The target is the bacterial tRNA (guanine-N(1)-)-methyltransferase C-terminal domain-containing protein, and the binder is a 73-residue minibinder.

Target sequence: MALYAALLHYPVYNKSGKVVATSLTTLDIHDIARAARTYGVKRYFIVQPIENHLWLARKLLSFWQGGHGREYNPKRWEALKLVEAVPYFEDALKRIEELDGVKPKVVVTSAKRYPGAVSYDFLRDRLKTEDLIICFGTGWGLTEEFIKQADYILEPIEGPTDYNHLSVRSAASIIFDRLLGR

Starting binder sequence: QDLGNYANPDFDKVDVKKVTLEDMIQILEHNKKMEETFDFFLKYVAVHDVDDEIAEELLQIFMKKNGFYGEEV

Co-folded model of the target and the binder:
């Protein structure tokens, strides 16, 4: 079955605990797209409800997905082909149903451990028979309200130390490898 | 190459290969034609094979100039 990915700029917390839409970065767009392409993620969605930020993401994607951008860097084009920007997470689900005819189960990620969080091995096994969309938060993380509505909460990435401050680009690559790598 | 007014260059007549990093920064900081400036920035990044970290810094200049901030929704 297919793994989908979403990077949510909304709904997330800022440093003060307010629910916000965070600003885009080109690094998150390109690096996660390259990782997604490498591991066989079927589609990667950038979720951004603020109209001017959404416009900016779509202009950037359009440039690299065709025209002169494709000519200058075909490898970047190859990765960005699987990327789409949408205003709300529900729009990503609608697009997946429109394009692929499926309704993936929602997996959320967090640096925080939640009761009932599932292991990587559990999700790797579920992916054999279910389509999944894995959701990454920006800023200070996905809101509690969003997390409560998910089908699965993935356990955090843990190394041998207590340092737990991976960038979202690094977290996505590690998780893709644990779910889709050998 | 004379870019004229950084706030309103004639992008169709500019040779992007001759645009320096300093020129691109000035264009991003002073632009009055947001969409044309962003299109030119993307072309500049592609033509010069700009490092991804530098491209991100240039994007931040563009976003600050044009008021692209995170906000409560």

Nothing here was measured: the structures are models, and each change in binding was judged in silico from a model's own score for the interface.

The first mutant carried two swaps in the binder, F38->L in helix 2 and E56->R in helix 3, and its predicted binding was weaker than the start's. L38 still packed on the target's W55, L56 and K59, as F38 had. E56 had packed on the target's T25 and L27 and hydrogen-bonded to T26, both side chain and backbone; R56 kept only L27. Reversing the charge at 56 may have hurt, but the swaps were not separated. The start remained the running best.

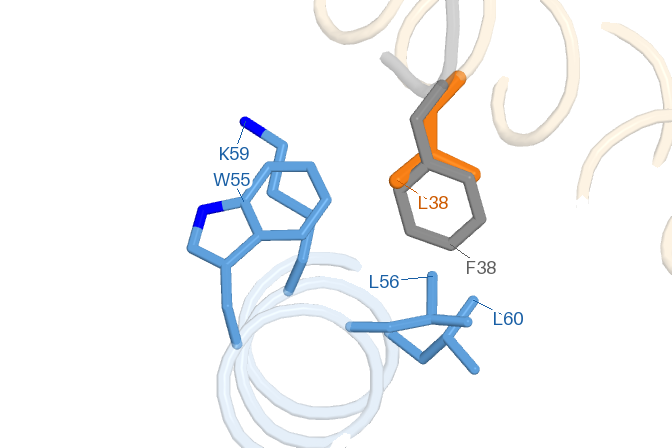
F38->L in close-up, with the old side chain in gray, the new one in orange and the target's W55, L56, K59 and L60 in blue. Each close-up shows one of several predicted models, with close polar atoms joined by dashes; the discussion ignores those that don't recur across predictions.

The next mutant paired K43->E in helix 2 with F68->M in the C-terminal loop. It ranked higher than the start and became the running best, so E43 and M68 were carried forward. K43 had made only slight contact with the target's F63, whereas E43 hydrogen-bonded to the target's H68. M68 kept F68's packing on N52, H53 and L56 but gave up W55. The new polar contact at H68 probably helped, though the share owed to each swap is unknown.

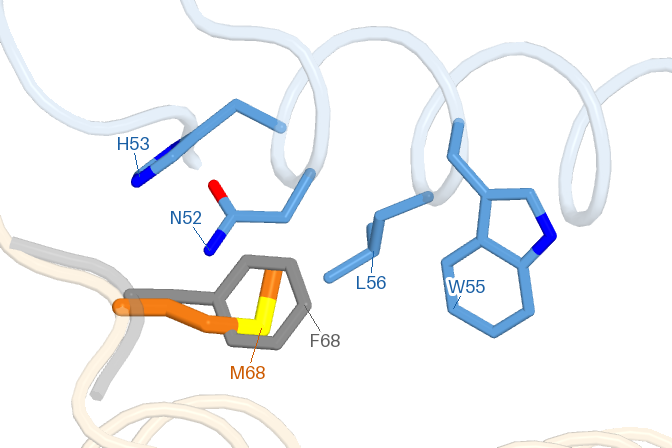
F68->M in close-up, with the target's N52, H53, W55 and L56.

M34->P, in helix 2, and V73->Q, at the C-terminal end, came next, and predicted binding was essentially unchanged. The running best stayed as it was. M34 had packed on the target's W55, which P34 only grazed. V73 had packed on Y10 and A21, while Q73 found no lasting partner. Nearby, the backbone hydrogen bond from Y69 to the target's H53 disappeared, and E71 shifted its packing from I50 to V20. The contacts do not explain why these losses cost so little.

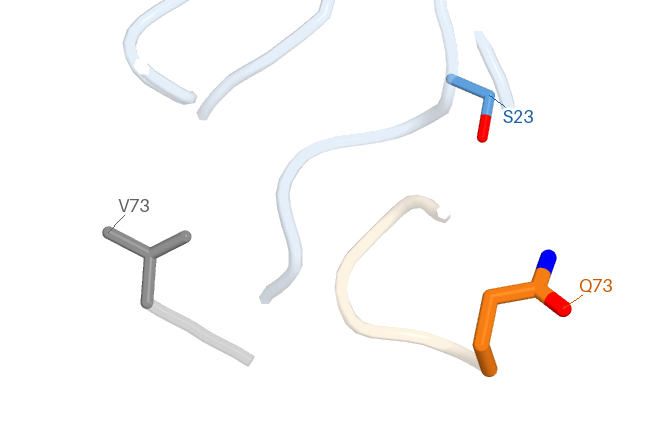
V73->Q in close-up near the target's S23, with the old binder laid onto the new pose.

Another mutant combined L42->M in helix 2 with V73->I. It ranked level with the running best, which was kept. M42 held on to the target's L60 and F63 and added W64. I73 kept V73's packing on Y10 and A21 and reached P49 as well. Both swaps exchanged one hydrophobic side chain for another, which probably explains the small effect; the extra contacts brought no visible gain.

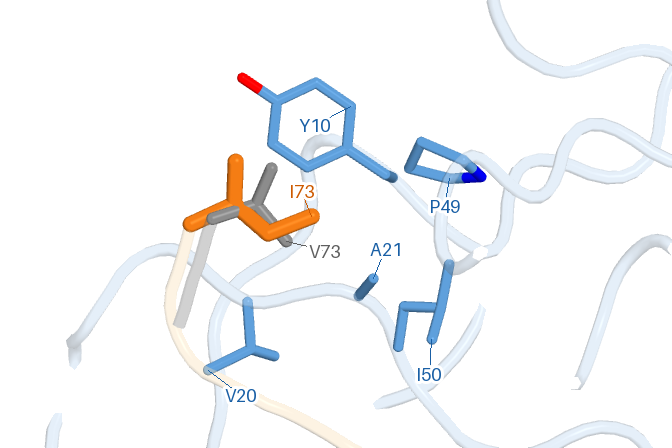
V73->I in close-up, with the target's Y10, V20, A21, P49 and I50.

E56->A in helix 3 and G70->A in the loop were then tried together, again with no real change in predicted binding, so neither was carried forward. A56 lost the glutamate's hydrogen bonds to T26 and its packing on T25, leaving only L27. At position 70, alanine's backbone hydrogen-bonded to the target's S23, where glycine had made only light contacts. That bond may have offset part of the loss at 56, but the pair cannot show it.

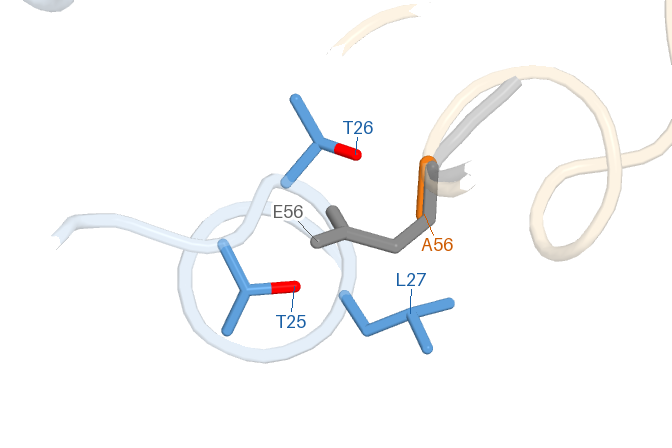
E56->A in close-up, with the target's T25, T26 and L27.

The mutant with E35->M in helix 2 and E71->K in the loop was expected to hurt binding badly, and the running best stood. E35 had packed on the target's W55 and K59 and formed a salt bridge with K59; M35 kept only W55. K71 retained the backbone pairing with A21 and the packing on I50. Elsewhere, F38 lost W55 and V45 lost W64, while M63 gained H53. Loss of the acid facing K59 is a likely contributor, since methionine carries no charge to replace it, but E71->K was not tested apart.

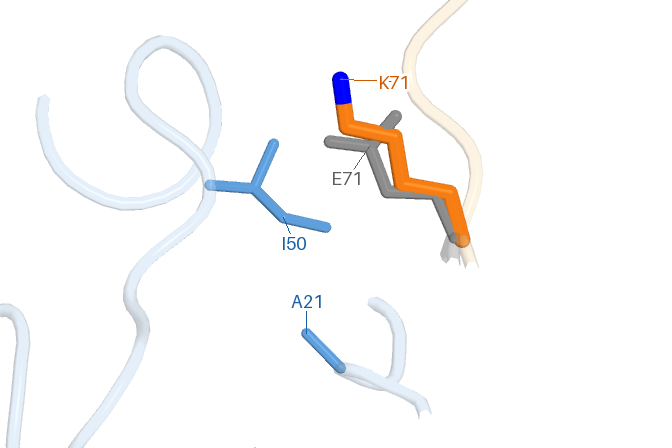
E71->K in close-up, with the target's A21 and I50.

Two neighbors on helix 2 changed in the next mutant, F38->Y and L42->A, and predicted binding was far weaker. The running best was unchanged. Y38 kept L56 and K59 and picked up L60, but lost W55. A42 still touched F63 but no longer L60, and V45 came away from W64. Alanine is much smaller than leucine, so a poorly filled hydrophobic patch is a plausible reason, although the tyrosine may share the blame.

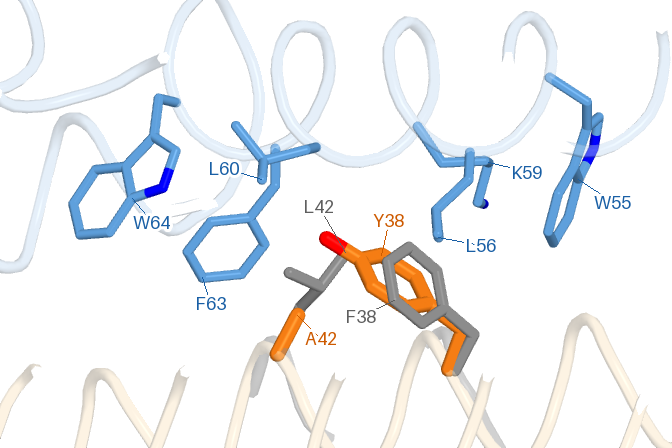
F38->Y and L42->A in close-up, with the target's W55, L56, K59, L60, F63 and W64.

On helix 3, E53->D and E56->G together ranked far lower, and the running best was retained. E53 had made only slight contact with the target's L27, and D53 did the same. G56 dropped the packing on T25 and L27 and both hydrogen bonds to T26, leaving a glancing touch on T26. Glycine has no side chain to pack and tends to loosen a helix, which may be why this mutant fell so far when the one with A56 had not.

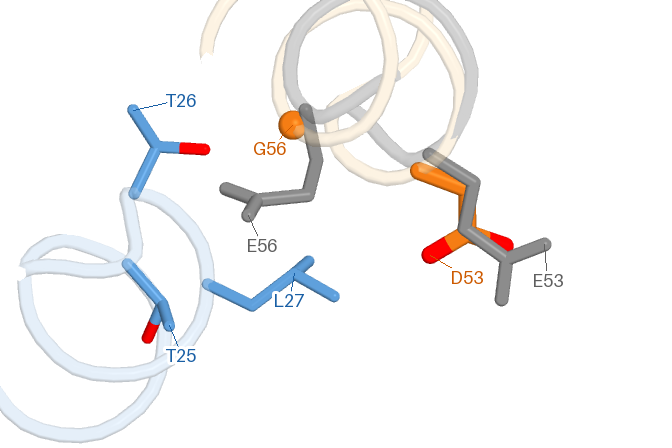
E56->G and E53->D in close-up, with the target's T25, T26 and L27.

E35->K and E43->D, both in helix 2, gave weaker predicted binding, and the running best kept its glutamates. K35 still packed on W55 but lost the salt bridge and the packing on K59. D43 only brushed F63 and H68, without E43's hydrogen bond to H68. L42 gained K59, while M63 let go of L56. Placing a lysine near the target's own lysine probably hurt through like charge, and the shorter acid at 43 may have added to it.

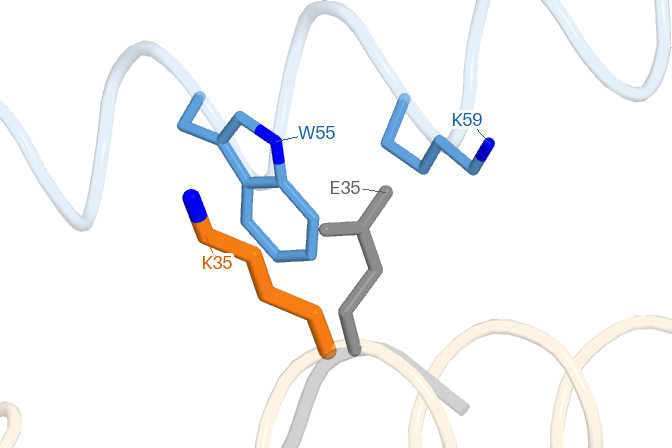
E35->K in close-up, with the target's W55 and K59.

D52->Y and L59->F, both on helix 3, left the ranking about where it was, so the running best did not change. D52 had bridged the target's R34 and R76 while sitting near the like-charged D31; Y52 packed on H30, R34 and R76 instead. F59 kept L59's packing on T26 and L56 and added L24. The side chain of Q60 also hydrogen-bonded to the backbone of L24, and the backbone of V50 to R76, while F38 lost W55. Tyrosine's packing may have made up for the missing charge.

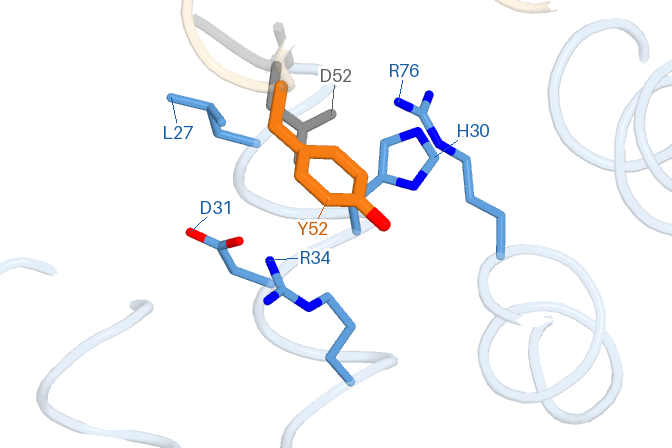
D52->Y in close-up, with the target's L27, H30, D31, R34 and R76.

E43->P and A46->T followed on helix 2, and this mutant ranked lower than the running best, which stayed in place. P43 packed on F63 but lost the hydrogen bond to H68. T46 kept A46's packing on F63, W64 and Y72 and made its own hydrogen bond to H68. D49 gained one to Y72, but V45 lost W64 and V47 lost Y72. Proline fits poorly within a helix, which may explain the loss of neighboring contacts.

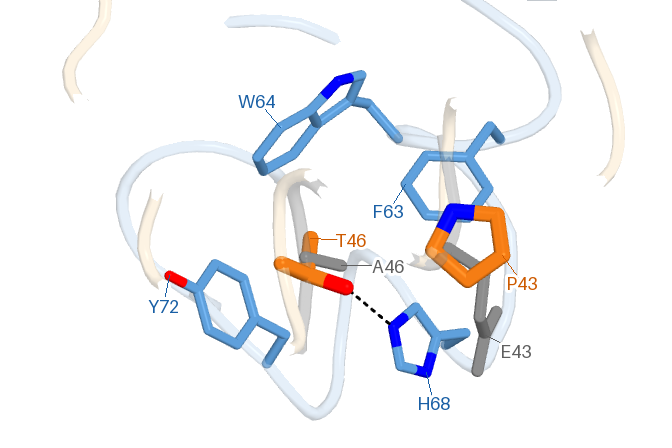
A46->T and E43->P in close-up, with the target's F63, W64, H68 and Y72.

With L42->W in helix 2 and D52->S in helix 3, predicted binding dropped sharply, and the running best held. W42 packed on more of the target than leucine had, adding T26 and W64 to L60 and F63. S52 lost the salt bridges to R34 and R76 and only skimmed T26 and L27. M68 gained W55, but E43 lost H68 and V45 lost W64. The tryptophan's bulk may have disturbed its neighbors, though the lost charge at 52 could matter as much.

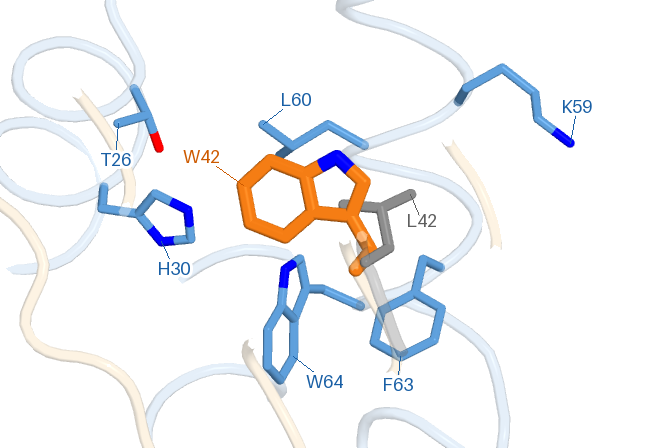
L42->W in close-up, with the target's T26, H30, K59, L60, F63 and W64.

A7->E, in an N-terminal loop, and L59->F, in helix 3, made a mutant with stronger predicted binding. It became the running best, now carrying E7, E43, M68 and F59. Neither A7 nor E7 made a lasting contact with the target. F59 packed on L24 as well as T26 and L56, and the side chain of Q60 hydrogen-bonded to the backbone of L24. M63 gained H53, and F38 exchanged W55 for L60. The larger aromatic side chain at 59 is the likelier source of the gain, but E7 was never tested alone.

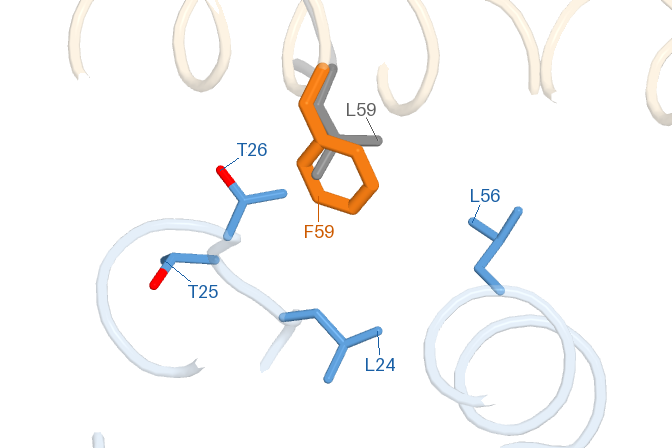
L59->F in close-up, with the target's L24, T25, T26 and L56.

F59->N and G70->I were tested on this new background, and the ranking barely moved; the running best was kept. N59 held only T26, losing L24 and L56, and Q60's hydrogen bond to L24 went too. I70 packed on T22, S23 and H53, but E71 lost its backbone pairing with A21. F38 returned to W55 and left L60, E43 packed on H68, and F62 gained W55. The isoleucine's hydrophobic packing may have compensated for the loss at 59.

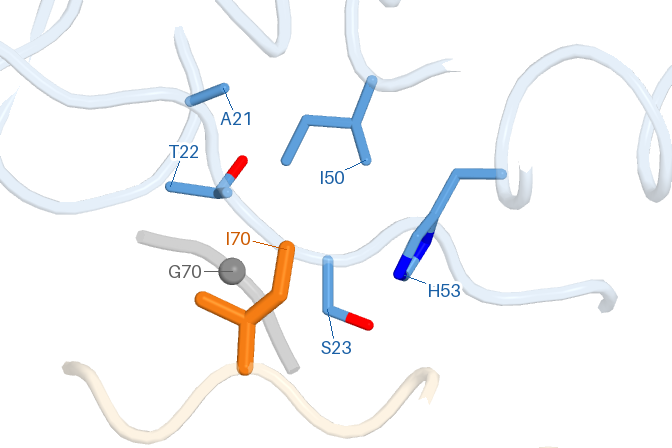
G70->I in close-up, with the target's A21, T22, S23, I50 and H53.

L42->Y and D52->K came as a pair, and the mutant ranked far below the running best, which was unchanged. L42 had packed on L60 and F63, and D52 had bridged R34 and R76. The model did not settle on a reliable placement for this mutant, so its new contacts cannot be read. Lysine at 52 would put a positive charge where the target offers two arginines, a possible reason for the fall, but tyrosine at 42 is equally open to suspicion.

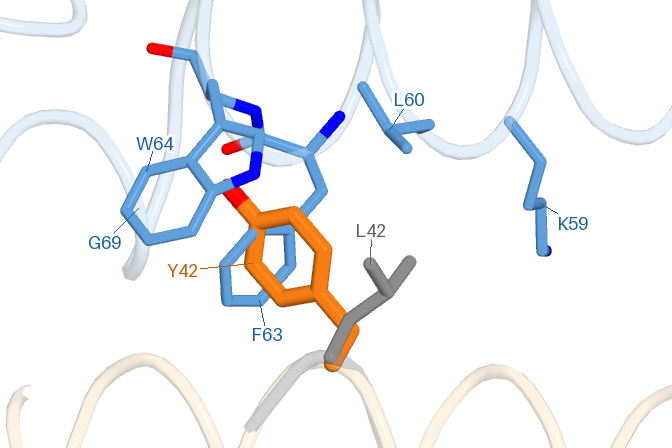
L42->Y in close-up, with the variant laid onto the earlier design's pose beside the target's K59, L60, F63, W64 and G69.

L42->F with D52->M was also predicted to bind far more weakly, so both original residues stayed. F42 packed on L56 and K59 as well as L60 and F63. M52 packed on H30 but gave up the salt bridges to both arginines. E56 gained packing on T26 and a side-chain hydrogen bond to the backbone of L27, while F38 lost K59 and L60, and V45 lost W64. Removing the negative charge at 52 may have hurt; the added contacts at 42 evidently did not make up for the losses.

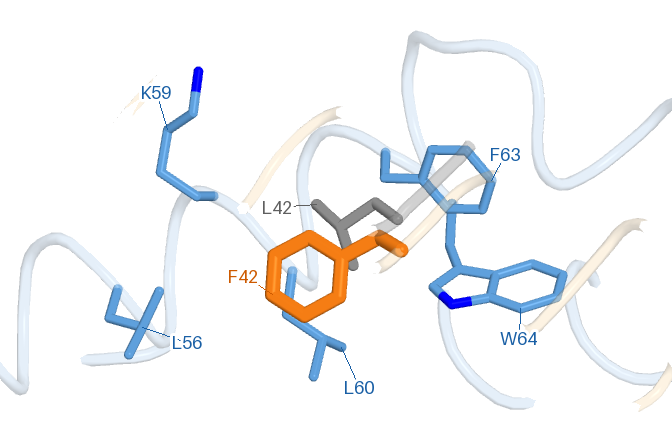
L42->F in close-up, with the target's L56, K59, L60, F63 and W64.

The last mutant joined F41->Y to E43->P in helix 2 and ranked far lower, leaving the running best intact. F41 had no lasting contact with the target, and Y41 only grazed T26. P43 packed on F63 but lost E43's hydrogen bonds to H68 and Y72. E72 gained a salt bridge with K18, while E35 lost its own with K59 and V45 lost W64. Proline's poor fit within a helix is again a reasonable suspect, with F41->Y an unseparated partner.

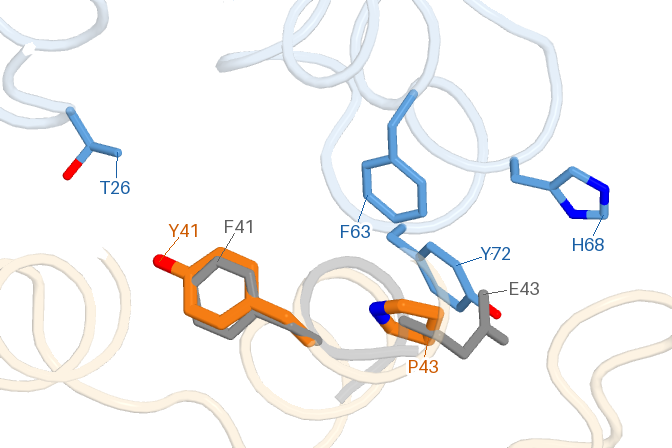
E43->P and F41->Y in close-up, with the target's T26, F63, H68 and Y72.

The overall best was therefore the mutant with A7->E, K43->E, L59->F and F68->M, which ranked far higher than the start.

Final binder sequence: QDLGNYENPDFDKVDVKKVTLEDMIQILEHNKKMEETFDFFLEYVAVHDVDDEIAEELFQIFMKKNGMYGEEV

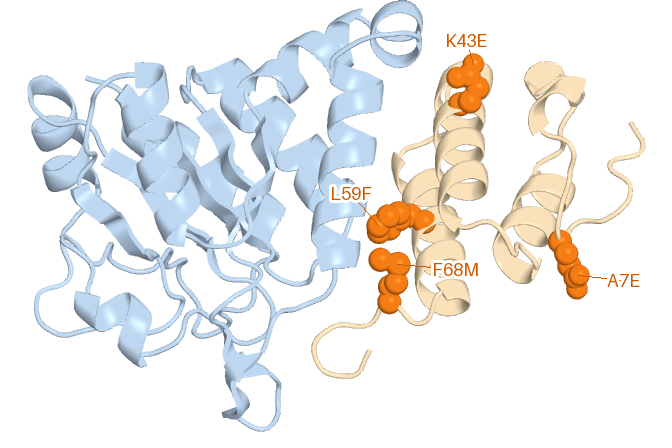
The whole final complex, with the target in pale blue, the binder in pale orange and the side chains that differ from the start as orange spheres.

Taken together, the predictions favor a binder whose helix 2 sets hydrophobic side chains against the target's W55, L60, F63 and W64, with acids beside them. Position 42 suits leucine, and methionine was tolerated; alanine and the three aromatics all appeared in much weaker mutants, though always with a second swap. Position 35 wants an acid facing K59, and 43 a glutamate reaching H68; aspartate and proline at 43 both came with losses. F38 is best left alone, since leucine and tyrosine there each featured in weaker mutants. V45's packing on W64 is worth protecting: it vanished in several weaker mutants and in none that held level.

On helix 3, phenylalanine at 59 is favored against L24, T26 and L56, though asparagine held level alongside G70->I. Position 56 accepted alanine, but arginine and glycine accompanied losses. At 52, aspartate facing R34 and R76 is the safe choice and tyrosine was tolerated; serine, lysine and methionine all fell far, but always together with a change at 42.

The C-terminal loop is more forgiving. Methionine at 68 was part of an improvement, and 70 and 73 took several side chains with little effect. The main things to avoid are a positive charge near K59, proline at 43, and extra bulk at 42 added just to gain contacts.